Scientist: The target is a DUF1330 domain-containing protein from Nevskiaceae: MSGFVIAEILEVKDPAGMQQYAALARPTIEQYGGRYRTLRGKMEVMEGDWHPAPLVIIEFPSLERAHAWYDSPEYRPLIAQRQAVSRTNFIFIEGLG

The starting antibody Fv, numbered sequentially along each chain, is: VH: QVQLVQSGAEVKKPGASVKVSCKASGYTSTFYNISWVRQAPGQGLEWMGVIYPDGSTEYAQKLQGRVTMTTDTSTSTAYMELRSLRSDDTAVYYCARERGGNLGVWGQGTTVTVSS VL: DIQMTQSPSSLSASVGDRVTITCRASEDIIIAVSWYQQKPGKAPKLLIYAADRLQTGVPSRFSGSGSGTDFTLTISSLQPEDFATYYCQQYETPVTFGQGTKLEIK

The predicted pose of the binder on its target:
């Protein structure tokens, strides 16, 4: 069963710092088998009142691999860096496979 | 919804070893960092180290050489072993789920008493 | 290692008071600070992360501020259940805690 990481980017406080974070984070995602499925893609609200901020969706081979990435020695140091330059919601969702 | 349940209190003599277990239950996996933090009577919190999902570890320098942290993924259990115990190792030992440095879920604590 | 120095070590206050506790890091840690509440006989409870972000389920009377080396935990209107010891923590490994601040309610 795949695992999805969904980040809702509520605010970018430092655009240059966010770009630097993204460059550092990408190889850690790839190392753990993550693949971007959308990266702030155009969004259309079809029904309802939910108007999300831009979304990033990353598919991992499993929820286990997504957690292993987030908690890894490679990514863990980047979490505070991301939090310093942005405000985001961050969720992990089990996929069907 | 994750709970961390630790093994029971231990009384040890100086020079012995202690191994504390920390079992995750509920909607959980063994794929997160476990940090160990201890607290001597009337004292503050002291970080001991962290074990990562890949089994790698980082230990507090003061404890390097005396501490070993391991996991058993088949039972969702983390272990902390402290060797060559001294009376100043008397403390409550906590495990905690660590996410990006934050300790959001804690075990109930395990009292280890080292006395002659 | 990064040292975290809390002040005061203890304080007494009345229900309804605004209370502040400060923490100073020995190096610039940007916003890599968490705050914990600990009641006697219990494990610590995470209140604030990333210096100013409220953990889910924590009352809104708790807030955090600061960046760089100087950080503050504020309780805007003290309640009887807020009697506890409070710790700051910096995130980098090796992780370090402040020495704690005991809050007594008059």
């Amino acid at each position: 069963m795949s695992g999805f990481v969904i980040a809702e980017i509520l605010e970018v406080k430092d655009p240059a710092g966010m770009q630097q974070y993204a460059a550092l984070a990408r190889p850690t995602i790839e190392q753990y088998g993550g693949r971007y499925r959308t990266l702030r893609g155009k969004m259309e609200v079809m029904e309802g009142d939910w108007h999300p901020a831009p979304l990033v969706i990353i598919e991992f081979p499993s929820l286990e691999r997504a957690h292993a990435w987030y908690d890894s020695p490679e990514y863990r140091p980047l979490i505070a860096q991301r939090q310093a330059v942005s405000r985001t919601n961050f969720i992990f969702i089990e996929g069907l496979g | 919804q994750v709970q961390l349940v630790q093994s029971g209190a231990e009384v040890k003599k100086p020079g012995a070893s202690v191994k504390v277990s920390c079992k995750a239950s509920g909607y959980t996996s063994t794929f997160y960092n476990i940090s160990w933090v201890r607290q001597a009577p009337g004292q503050g919190l002291e970080w001991m180290g962290v074990i990562y999902p890949d089994g790698s570890t980082e230990y507090a320098q003061k404890l390097q050489g005396r501490v070993t942290m391991t996991t058993d993924t088949s039972t969702s259990t983390a272990y902390m072993e402290l060797r060559s115990l001294r009376s100043d190792d008397t403390a409550v030992y906590y495990c905690a789920r660590e996410r990006g440095g934050n300790l959001g879920v804690w075990g109930q604590g395990t009292t280890v008493t080292v006395s002659s | 290692d990064i040292q975290m120095t809390q002040s005061p070590s203890s304080l007494s206050a009345s229900v309804g008071d605004r209370v502040t506790i400060t923490c100073r890091a020995s190096e610039d840690i940007i916003i890599a600070v968490s705050w914990y509440q600990q009641k006697p006989g219990k494990a610590p409870k995470l209140l604030i992360y990333a210096a100013d972000r409220l953990q889910t389920g924590v009352p809104s009377r708790f807030s955090g501020s600061g960046s760089g080396t100087d950080f503050t935990l504020t309780i805007s209107s003290l309640q009887p259940e807020d009697f506890a010891t409070y710790y700051c923590q910096q995130y980098e490994t090796p992780v370090t805690f402040g020495q704690g601040t005991k809050l007594e309610i008059k």

Colleague: Every structure and binding outcome we discuss is a computational prediction, with nothing measured.

Scientist: Heavy Asn33 rests against target Asp71 and hydrogen-bonds to its backbone. Would the heavy Asn33→Lys variant bind better or worse than the starting design?

Colleague: Worse, by prediction, so the start remains our working design. The variant has no reliable placement on the target. Lysine might seem suited to an aspartate, but it is probably too long to reproduce asparagine's close backbone bond.

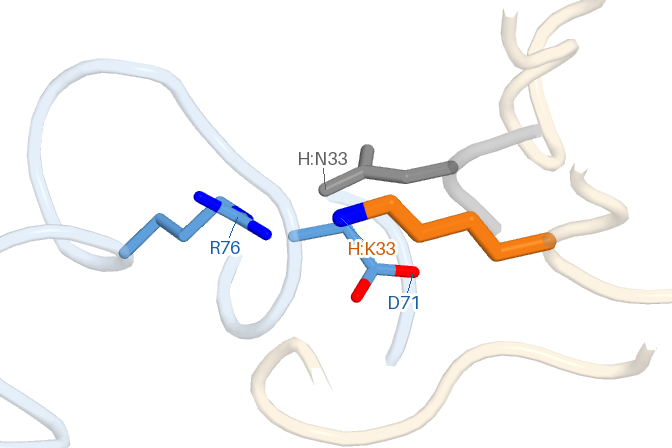
Heavy Asn33→Lys near target Asp71 and Arg76, with the old side chain gray, the new one orange and target residues blue. The close-ups each come from a single predicted structure, whose polar contacts are dashed; only those that persist from model to model count as bonds in the text.

Scientist: Heavy Tyr52 touches target Ser72, Pro73 and Arg76, while light Glu92 has no consistent partner. Does heavy Tyr52→Phe with light Glu92→Tyr bind more tightly?

Colleague: No, predicted binding is about as tight, and neither mutation is kept. Heavy Phe52 touches the same three residues, suggesting the hydroxyl is dispensable, and light Tyr92 finds no lasting contact. Elsewhere, heavy Glu58 gains a salt bridge to target Arg76, while heavy Arg99 loses its packing against target Asp71.

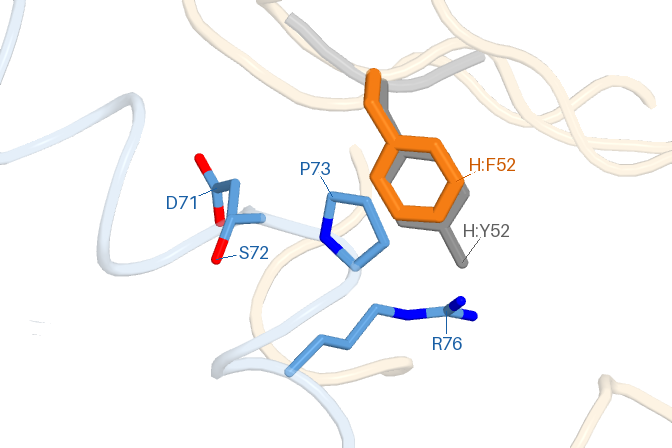
Heavy Tyr52→Phe beside target Ser72, Pro73 and Arg76.

Scientist: Heavy Ser29 makes no regular contact, and heavy Phe31 leans on target Glu64. True or false: heavy Ser29→Met with heavy Phe31→Gln would favor binding.

Colleague: False; the pair is predicted to disfavor it strongly. No convincing bound arrangement emerges. Losing the aromatic ring against the target helix is a plausible cause, though the methionine could share the blame.

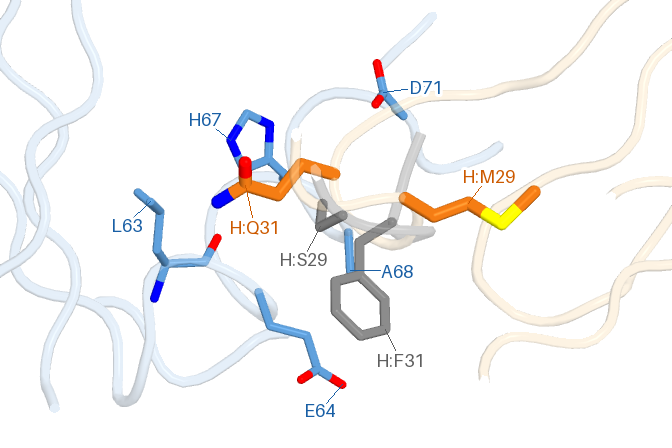
Heavy Ser29→Met and Phe31→Gln, overlaid on the earlier pose, near target Leu63, Glu64 and His67.

Scientist: Heavy Glu98 forms a salt bridge with target Arg76, which heavy Tyr52 also touches. Would heavy Tyr52→Phe with heavy Glu98→Met make binding weaker or stronger?

Colleague: Much stronger, the predictions say, and this becomes the working design. The binder shifts: heavy Phe52 now lies against target Ala68 and Asp71, and heavy Met98 against target Asp71 and Arg76. Heavy Asn33 trades its old backbone bond for hydrogen bonds to the target's His67 backbone and Asp71 side chain. Removing a negative charge near that aspartate may permit a better fit, even at the cost of a salt bridge, but neither mutation is tested alone.

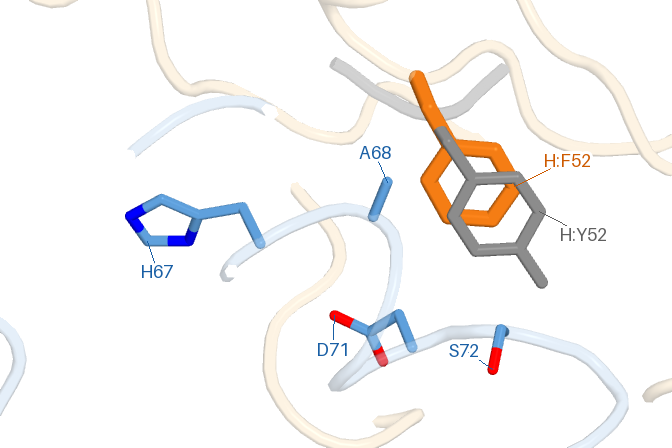
Heavy Tyr52→Phe, with the old binder overlaid on the new pose, near target Ala68, Asp71 and Ser72.

Scientist: Heavy Arg99 now only grazes target Tyr70 and Asp71, while light Ile31 covers target Ala80, Gln83 and Ala84. Tell me whether heavy Arg99→Tyr with light Ile31→Pro leaves binding better or worse.

Colleague: Far worse, as modelled, with no dependable docking. Proline could distort the light-chain loop and sacrifice isoleucine's nonpolar contacts, while tyrosine removes a positive charge near target Asp71. Either might be responsible.

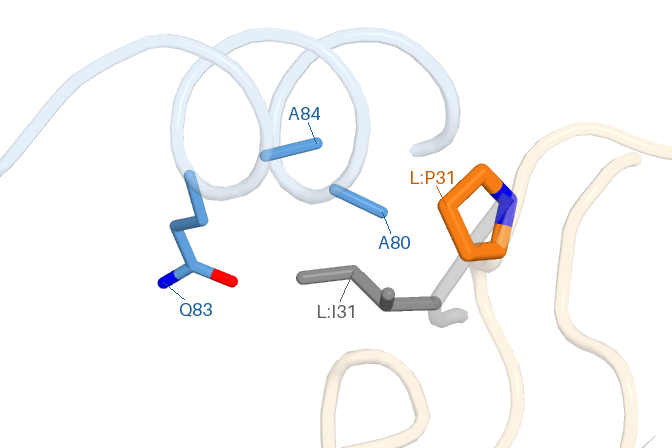
Light Ile31→Pro beside target Ala80, Gln83 and Ala84.

Scientist: Light Ile30 contacts target Ala80 and Gln81. Light Glu92 now touches target Pro77 and bonds through its own backbone to target Arg76. Would light Ile30→Val with light Glu92→Tyr bind better or worse?

Colleague: Better, by prediction, and both join the working design. Light Val30 keeps the same partners, while light Tyr92 lies against target Pro77 and hydrogen-bonds to target Gln81. Light Tyr91 also gains packing against target Arg76, and heavy Pro53 against target His67. The shifted pose may explain why the new tyrosine finds partners it lacked before, though valine may contribute to the gain too.

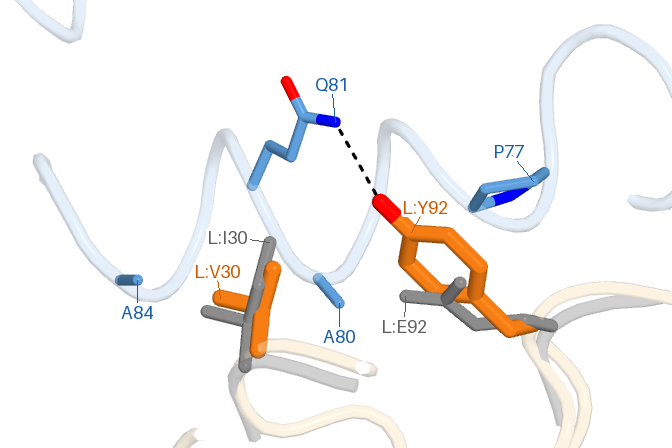
Light Ile30→Val and Glu92→Tyr near target Pro77, Ala80 and Gln81.

Scientist: Light Val30 sits on target Ala80 and Gln81, and light Thr93 just brushes target Arg76. Does light Val30→Thr with light Thr93→Gln bind more tightly?

Colleague: No, it is expected to bind far less tightly. Light Thr30 hardly reaches valine's partners, light Gln93 only skims target Pro73, Arg76 and Pro77, and light Tyr92 loses its hydrogen bond. Threonine resembles valine in shape, so its polarity may be what loosens this patch, although the glutamine cannot be cleared.

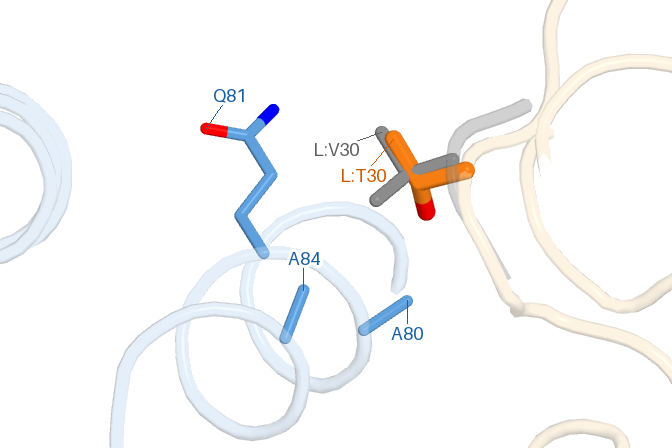
Light Val30→Thr beside target Ala80, Gln81 and Ala84.

Scientist: Heavy Asp54 touches target Glu64 and Arg65, forming a salt bridge with the arginine. True or false: heavy Asp54→Asn would favor binding.

Colleague: False; predicted binding weakens. Heavy Asn54 loses both partners and merely grazes target Ala68, and heavy Pro53 slips off target His67. Since asparagine is nearly the same size as aspartate, the negative charge is probably what matters.

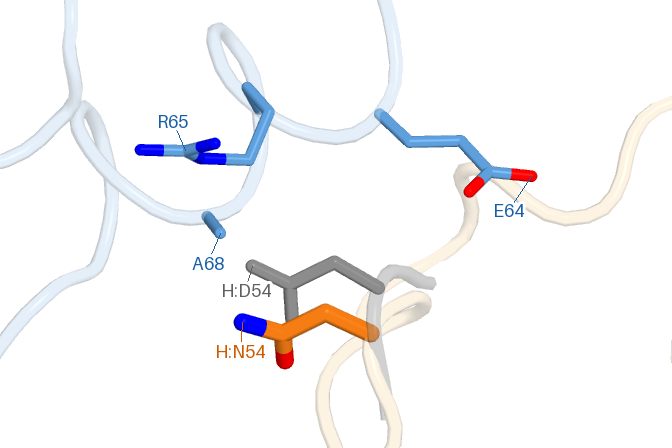
Heavy Asp54→Asn near target Glu64, Arg65 and Ala68.

Scientist: Heavy Phe31 nestles against target Leu63, Glu64 and His67, while heavy Ser56 scarcely reaches target Ala68. Would heavy Phe31→Tyr with heavy Ser56→Asp make binding weaker or stronger?

Colleague: Probably neither; the predictions are roughly equal, so the working design stands. Heavy Tyr31 keeps the ring's contacts, and heavy Asp56 adds a salt bridge to target Arg65. That arginine already pairs with heavy Asp54, so a second acid may add little, or the mutations may offset each other.

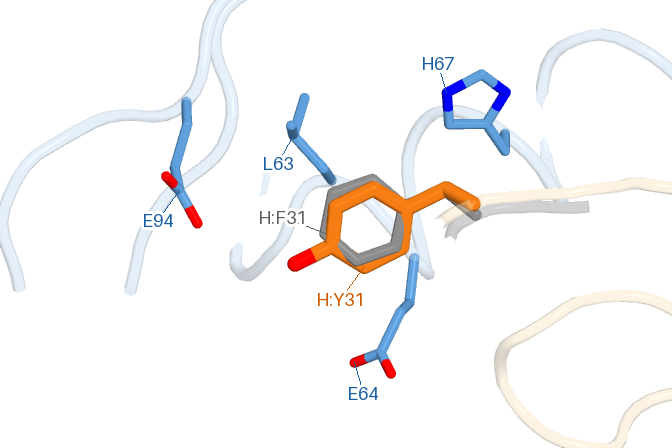
Heavy Phe31→Tyr among target Leu63, Glu64, His67 and Glu94.

Scientist: Heavy Pro53 rests on target Glu64 and His67. Tell me whether heavy Pro53→Val leaves binding better or worse.

Colleague: Worse, as computed. Of those two partners, valine keeps only Glu64. Heavy Phe52 and Asp54 pick up target Ser72 and Ala68 respectively, but heavy Asn33 loses its hydrogen bond to target Asp71, and heavy Asp54 its packing against target Arg65. The branched side chain may nudge its neighbors out of position.

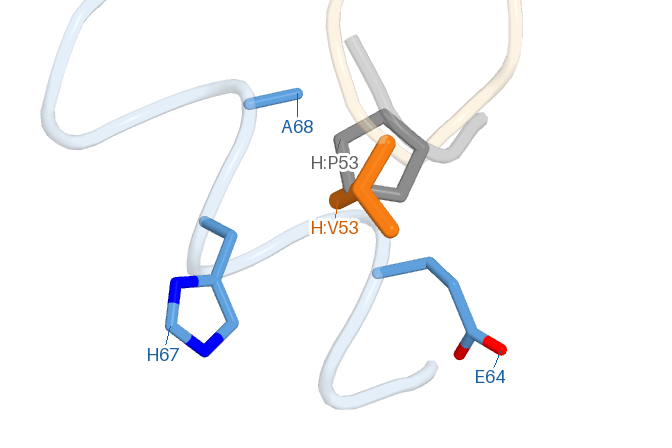
Heavy Pro53→Val beside target Glu64, His67 and Ala68.

Scientist: Heavy Met98 spans target Asp71 and Arg76, and light Ala50 lightly touches target Gln83. Would heavy Met98→Asn with light Ala50→His bind better or worse?

Colleague: Much worse is the prediction, and the complex is too uncertain to assign contacts. Short, polar asparagine probably cannot fill methionine's space, and histidine may crowd a spot where alanine fits. Their effects cannot be separated here.

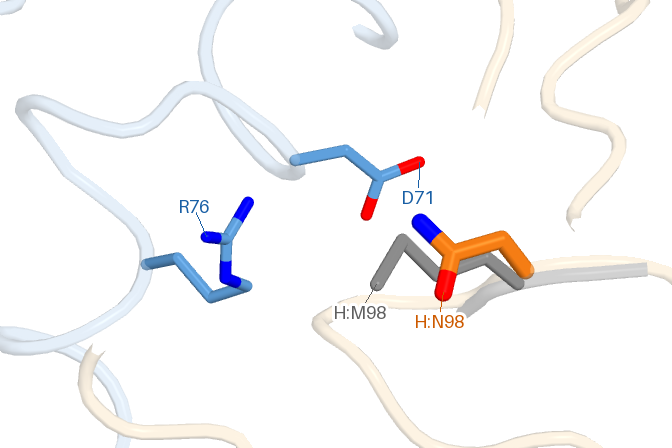
Heavy Met98→Asn near target Asp71 and Arg76.

Scientist: Heavy Glu58 touches target Pro73 and forms a salt bridge with target Arg76. Light Ala50 still brushes target Gln83. Does heavy Glu58→Leu with light Ala50→Glu bind more tightly?

Colleague: No, far less tightly in the prediction, again without a trustworthy pose. Leucine cannot pair with arginine's charge, which is a likely cost. However, this variant and the previous one both enlarge light Ala50, so crowding there is also possible.

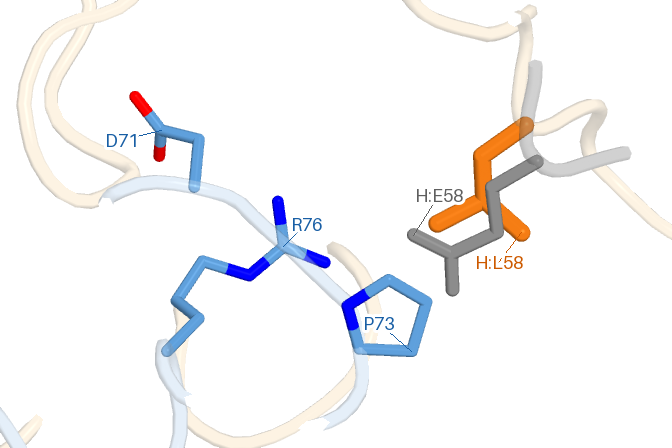
Heavy Glu58→Leu near target Asp71, Pro73 and Arg76.

Scientist: Heavy Phe52 lies on target Ala68 and Asp71, and heavy Arg99 only skims that aspartate. True or false: heavy Phe52→Lys with heavy Arg99→Lys would favor binding.

Colleague: False; modelled binding is essentially unaffected, and neither is kept. Heavy Lys52 still contacts target Ala68 and hydrogen-bonds to the backbone of target Asp71, while heavy Lys99 grazes target Tyr70 and Asp71. Lysine's hydrocarbon stem and amino tip may together substitute for the ring.

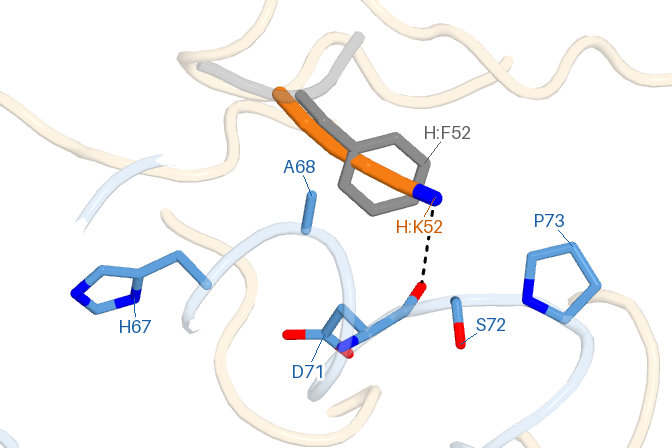
Heavy Phe52→Lys beside target Ala68, Asp71 and Ser72.

Scientist: Light Thr93 has only marginal contact with target Arg76. Would light Thr93→Val make binding weaker or stronger?

Colleague: Probably neither; it is computed to be roughly equal, so threonine stays. Valine does settle against target Pro73 and Pro77, a reasonable nonpolar match. The contacts do not explain why that brings no gain.

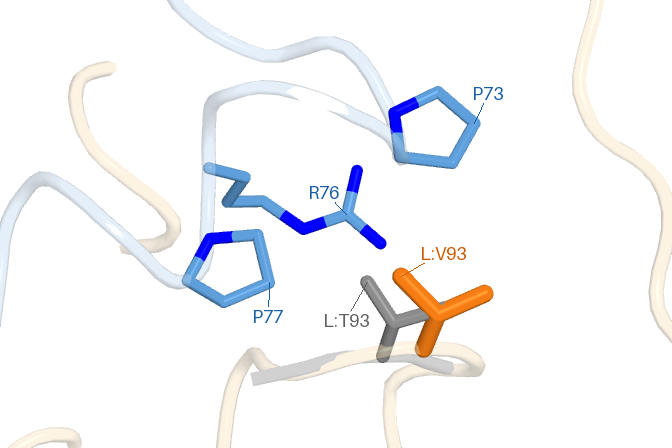
Light Thr93→Val near target Pro73, Arg76 and Pro77.

Scientist: Heavy Pro53 still meets target Glu64 and His67. Tell me whether heavy Pro53→Ala leaves binding better or worse.

Colleague: Better, by prediction, and alanine enters the working design. As with valine, only the target Glu64 contact remains, while heavy Phe52 gains target Ser72 and heavy Asp54 gains target Ala68. This time, though, heavy Asn33 keeps its bond to target Asp71, and heavy Asp54 stays against target Arg65. A smaller side chain seems to let the loop settle without displacing its neighbors.

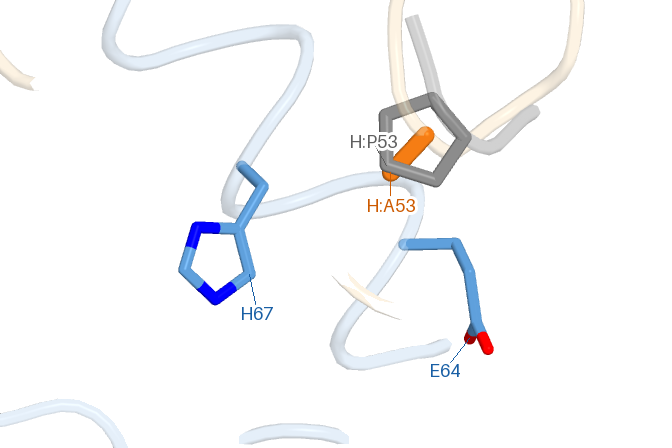
Heavy Pro53→Ala beside target Glu64 and His67.

Scientist: Heavy Phe31 now contacts target Leu63 and Glu64, and light Pro94 just reaches target Arg76. Would heavy Phe31→Tyr with light Pro94→Thr bind better or worse?

Colleague: Far worse, as modelled. Heavy Tyr31 adds target His67, but heavy Asn33 loses both its packing and its backbone bond there, and heavy Phe52 leaves target Ala68. Light Thr94 has no stable partner. Light Arg53 gains a bond to the backbone of target Ser86 but approaches the like-charged target Lys13. The disruption appears to spread across the interface.

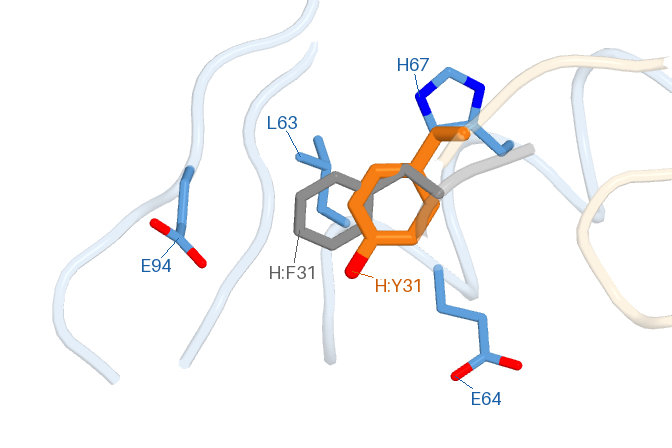
Heavy Phe31→Tyr near target Leu63, Glu64, His67 and Glu94.

Scientist: And light Pro94→Thr alone, at that glancing contact with target Arg76? Does it bind more tightly?

Colleague: No, about as tightly by prediction, so proline stays. Threonine likewise only brushes the arginine. That points to heavy Tyr31, or the combination, as the cause of the preceding loss. The tyrosine was tolerated alongside heavy Pro53 and Asp56, so its effect probably depends on its surroundings.

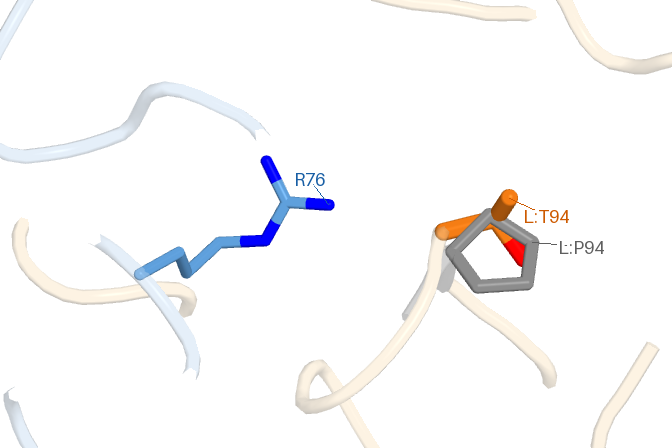
Light Pro94→Thr beside target Arg76.

Scientist: Heavy Phe31 touches target Leu63 and shares target Glu64 with heavy Ala53. Would heavy Phe31→Asp with heavy Ala53→Val make binding weaker or stronger?

Colleague: Much weaker is the expectation. Heavy Asp31 makes no lasting contact, and although heavy Val53 still touches target Glu64, heavy Asp54 no longer does. Aspartate removes the ring and may be repelled by that glutamate, while valine has already fared poorly here, so both could contribute.

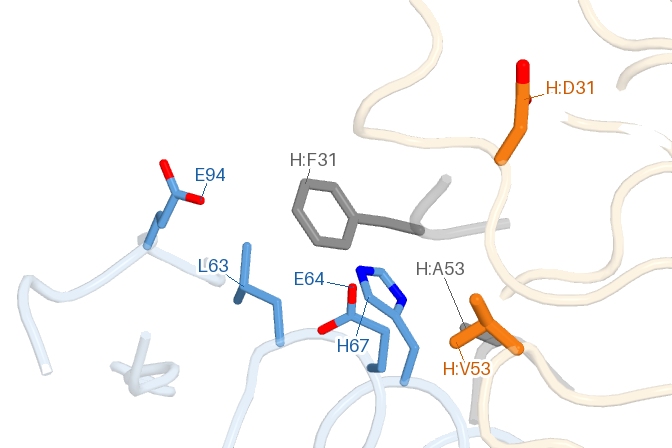
Heavy Phe31→Asp and Ala53→Val near target Leu63, Glu64 and His67.

Scientist: Which design comes out best overall?

Colleague: The one carrying heavy Tyr52→Phe, Pro53→Ala and Glu98→Met with light Ile30→Val and Glu92→Tyr. It is predicted to bind far better than the start, with a confidently modelled interface. Its sequence is: VH: QVQLVQSGAEVKKPGASVKVSCKASGYTSTFYNISWVRQAPGQGLEWMGVIFADGSTEYAQKLQGRVTMTTDTSTSTAYMELRSLRSDDTAVYYCARMRGGNLGVWGQGTTVTVSS VL: DIQMTQSPSSLSASVGDRVTITCRASEDIVIAVSWYQQKPGKAPKLLIYAADRLQTGVPSRFSGSGSGTDFTLTISSLQPEDFATYYCQQYYTPVTFGQGTKLEIK

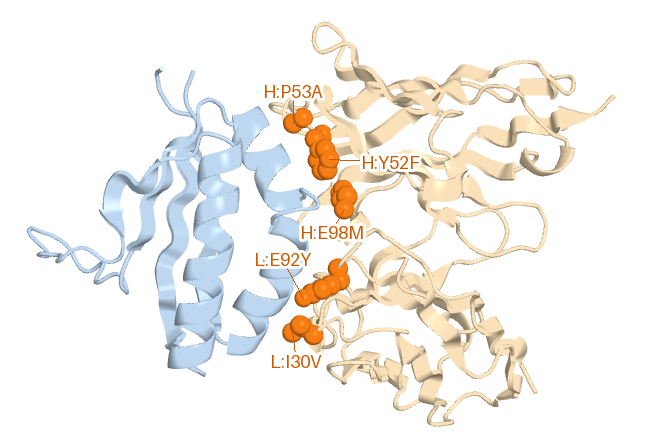
The whole final complex, with the target pale blue, the binder pale orange and side chains that differ from the start as orange spheres.

Scientist: So what does this target want from a binder?

Colleague: Along the target helix from Leu63 to Asp71, the predictions favor phenylalanine at heavy 31, a short hydrogen-bonding asparagine at heavy 33, a small alanine at heavy 53 and an acid at heavy 54 facing target Arg65. Heavy 52 supplies packing through phenylalanine, though lysine appears tolerable. Uncharged, flexible methionine at heavy 98 fits between target Asp71 and Arg76. The backbones of heavy Gly100 and Gly101 bond to that aspartate, while heavy Glu58 and light Tyr91 hold the arginine.

Along the target's Pro77 to Ala84 stretch, they favor nonpolar branched side chains at light 30 and 31 and a tyrosine at light 92 reaching target Gln81, with light Arg53 resting on target Gln83.

They argue against lysine at heavy 33, valine at heavy 53 and neutralizing heavy 54. Less certainly, because the mutations come in pairs, they discourage polar replacements for heavy Phe31, heavy Met98 or light Val30, proline at light 31, bulk at light 50 and losing the acid at heavy 58. They favor preserving the central hydrogen bonds and packing over simply adding contacts at the edges.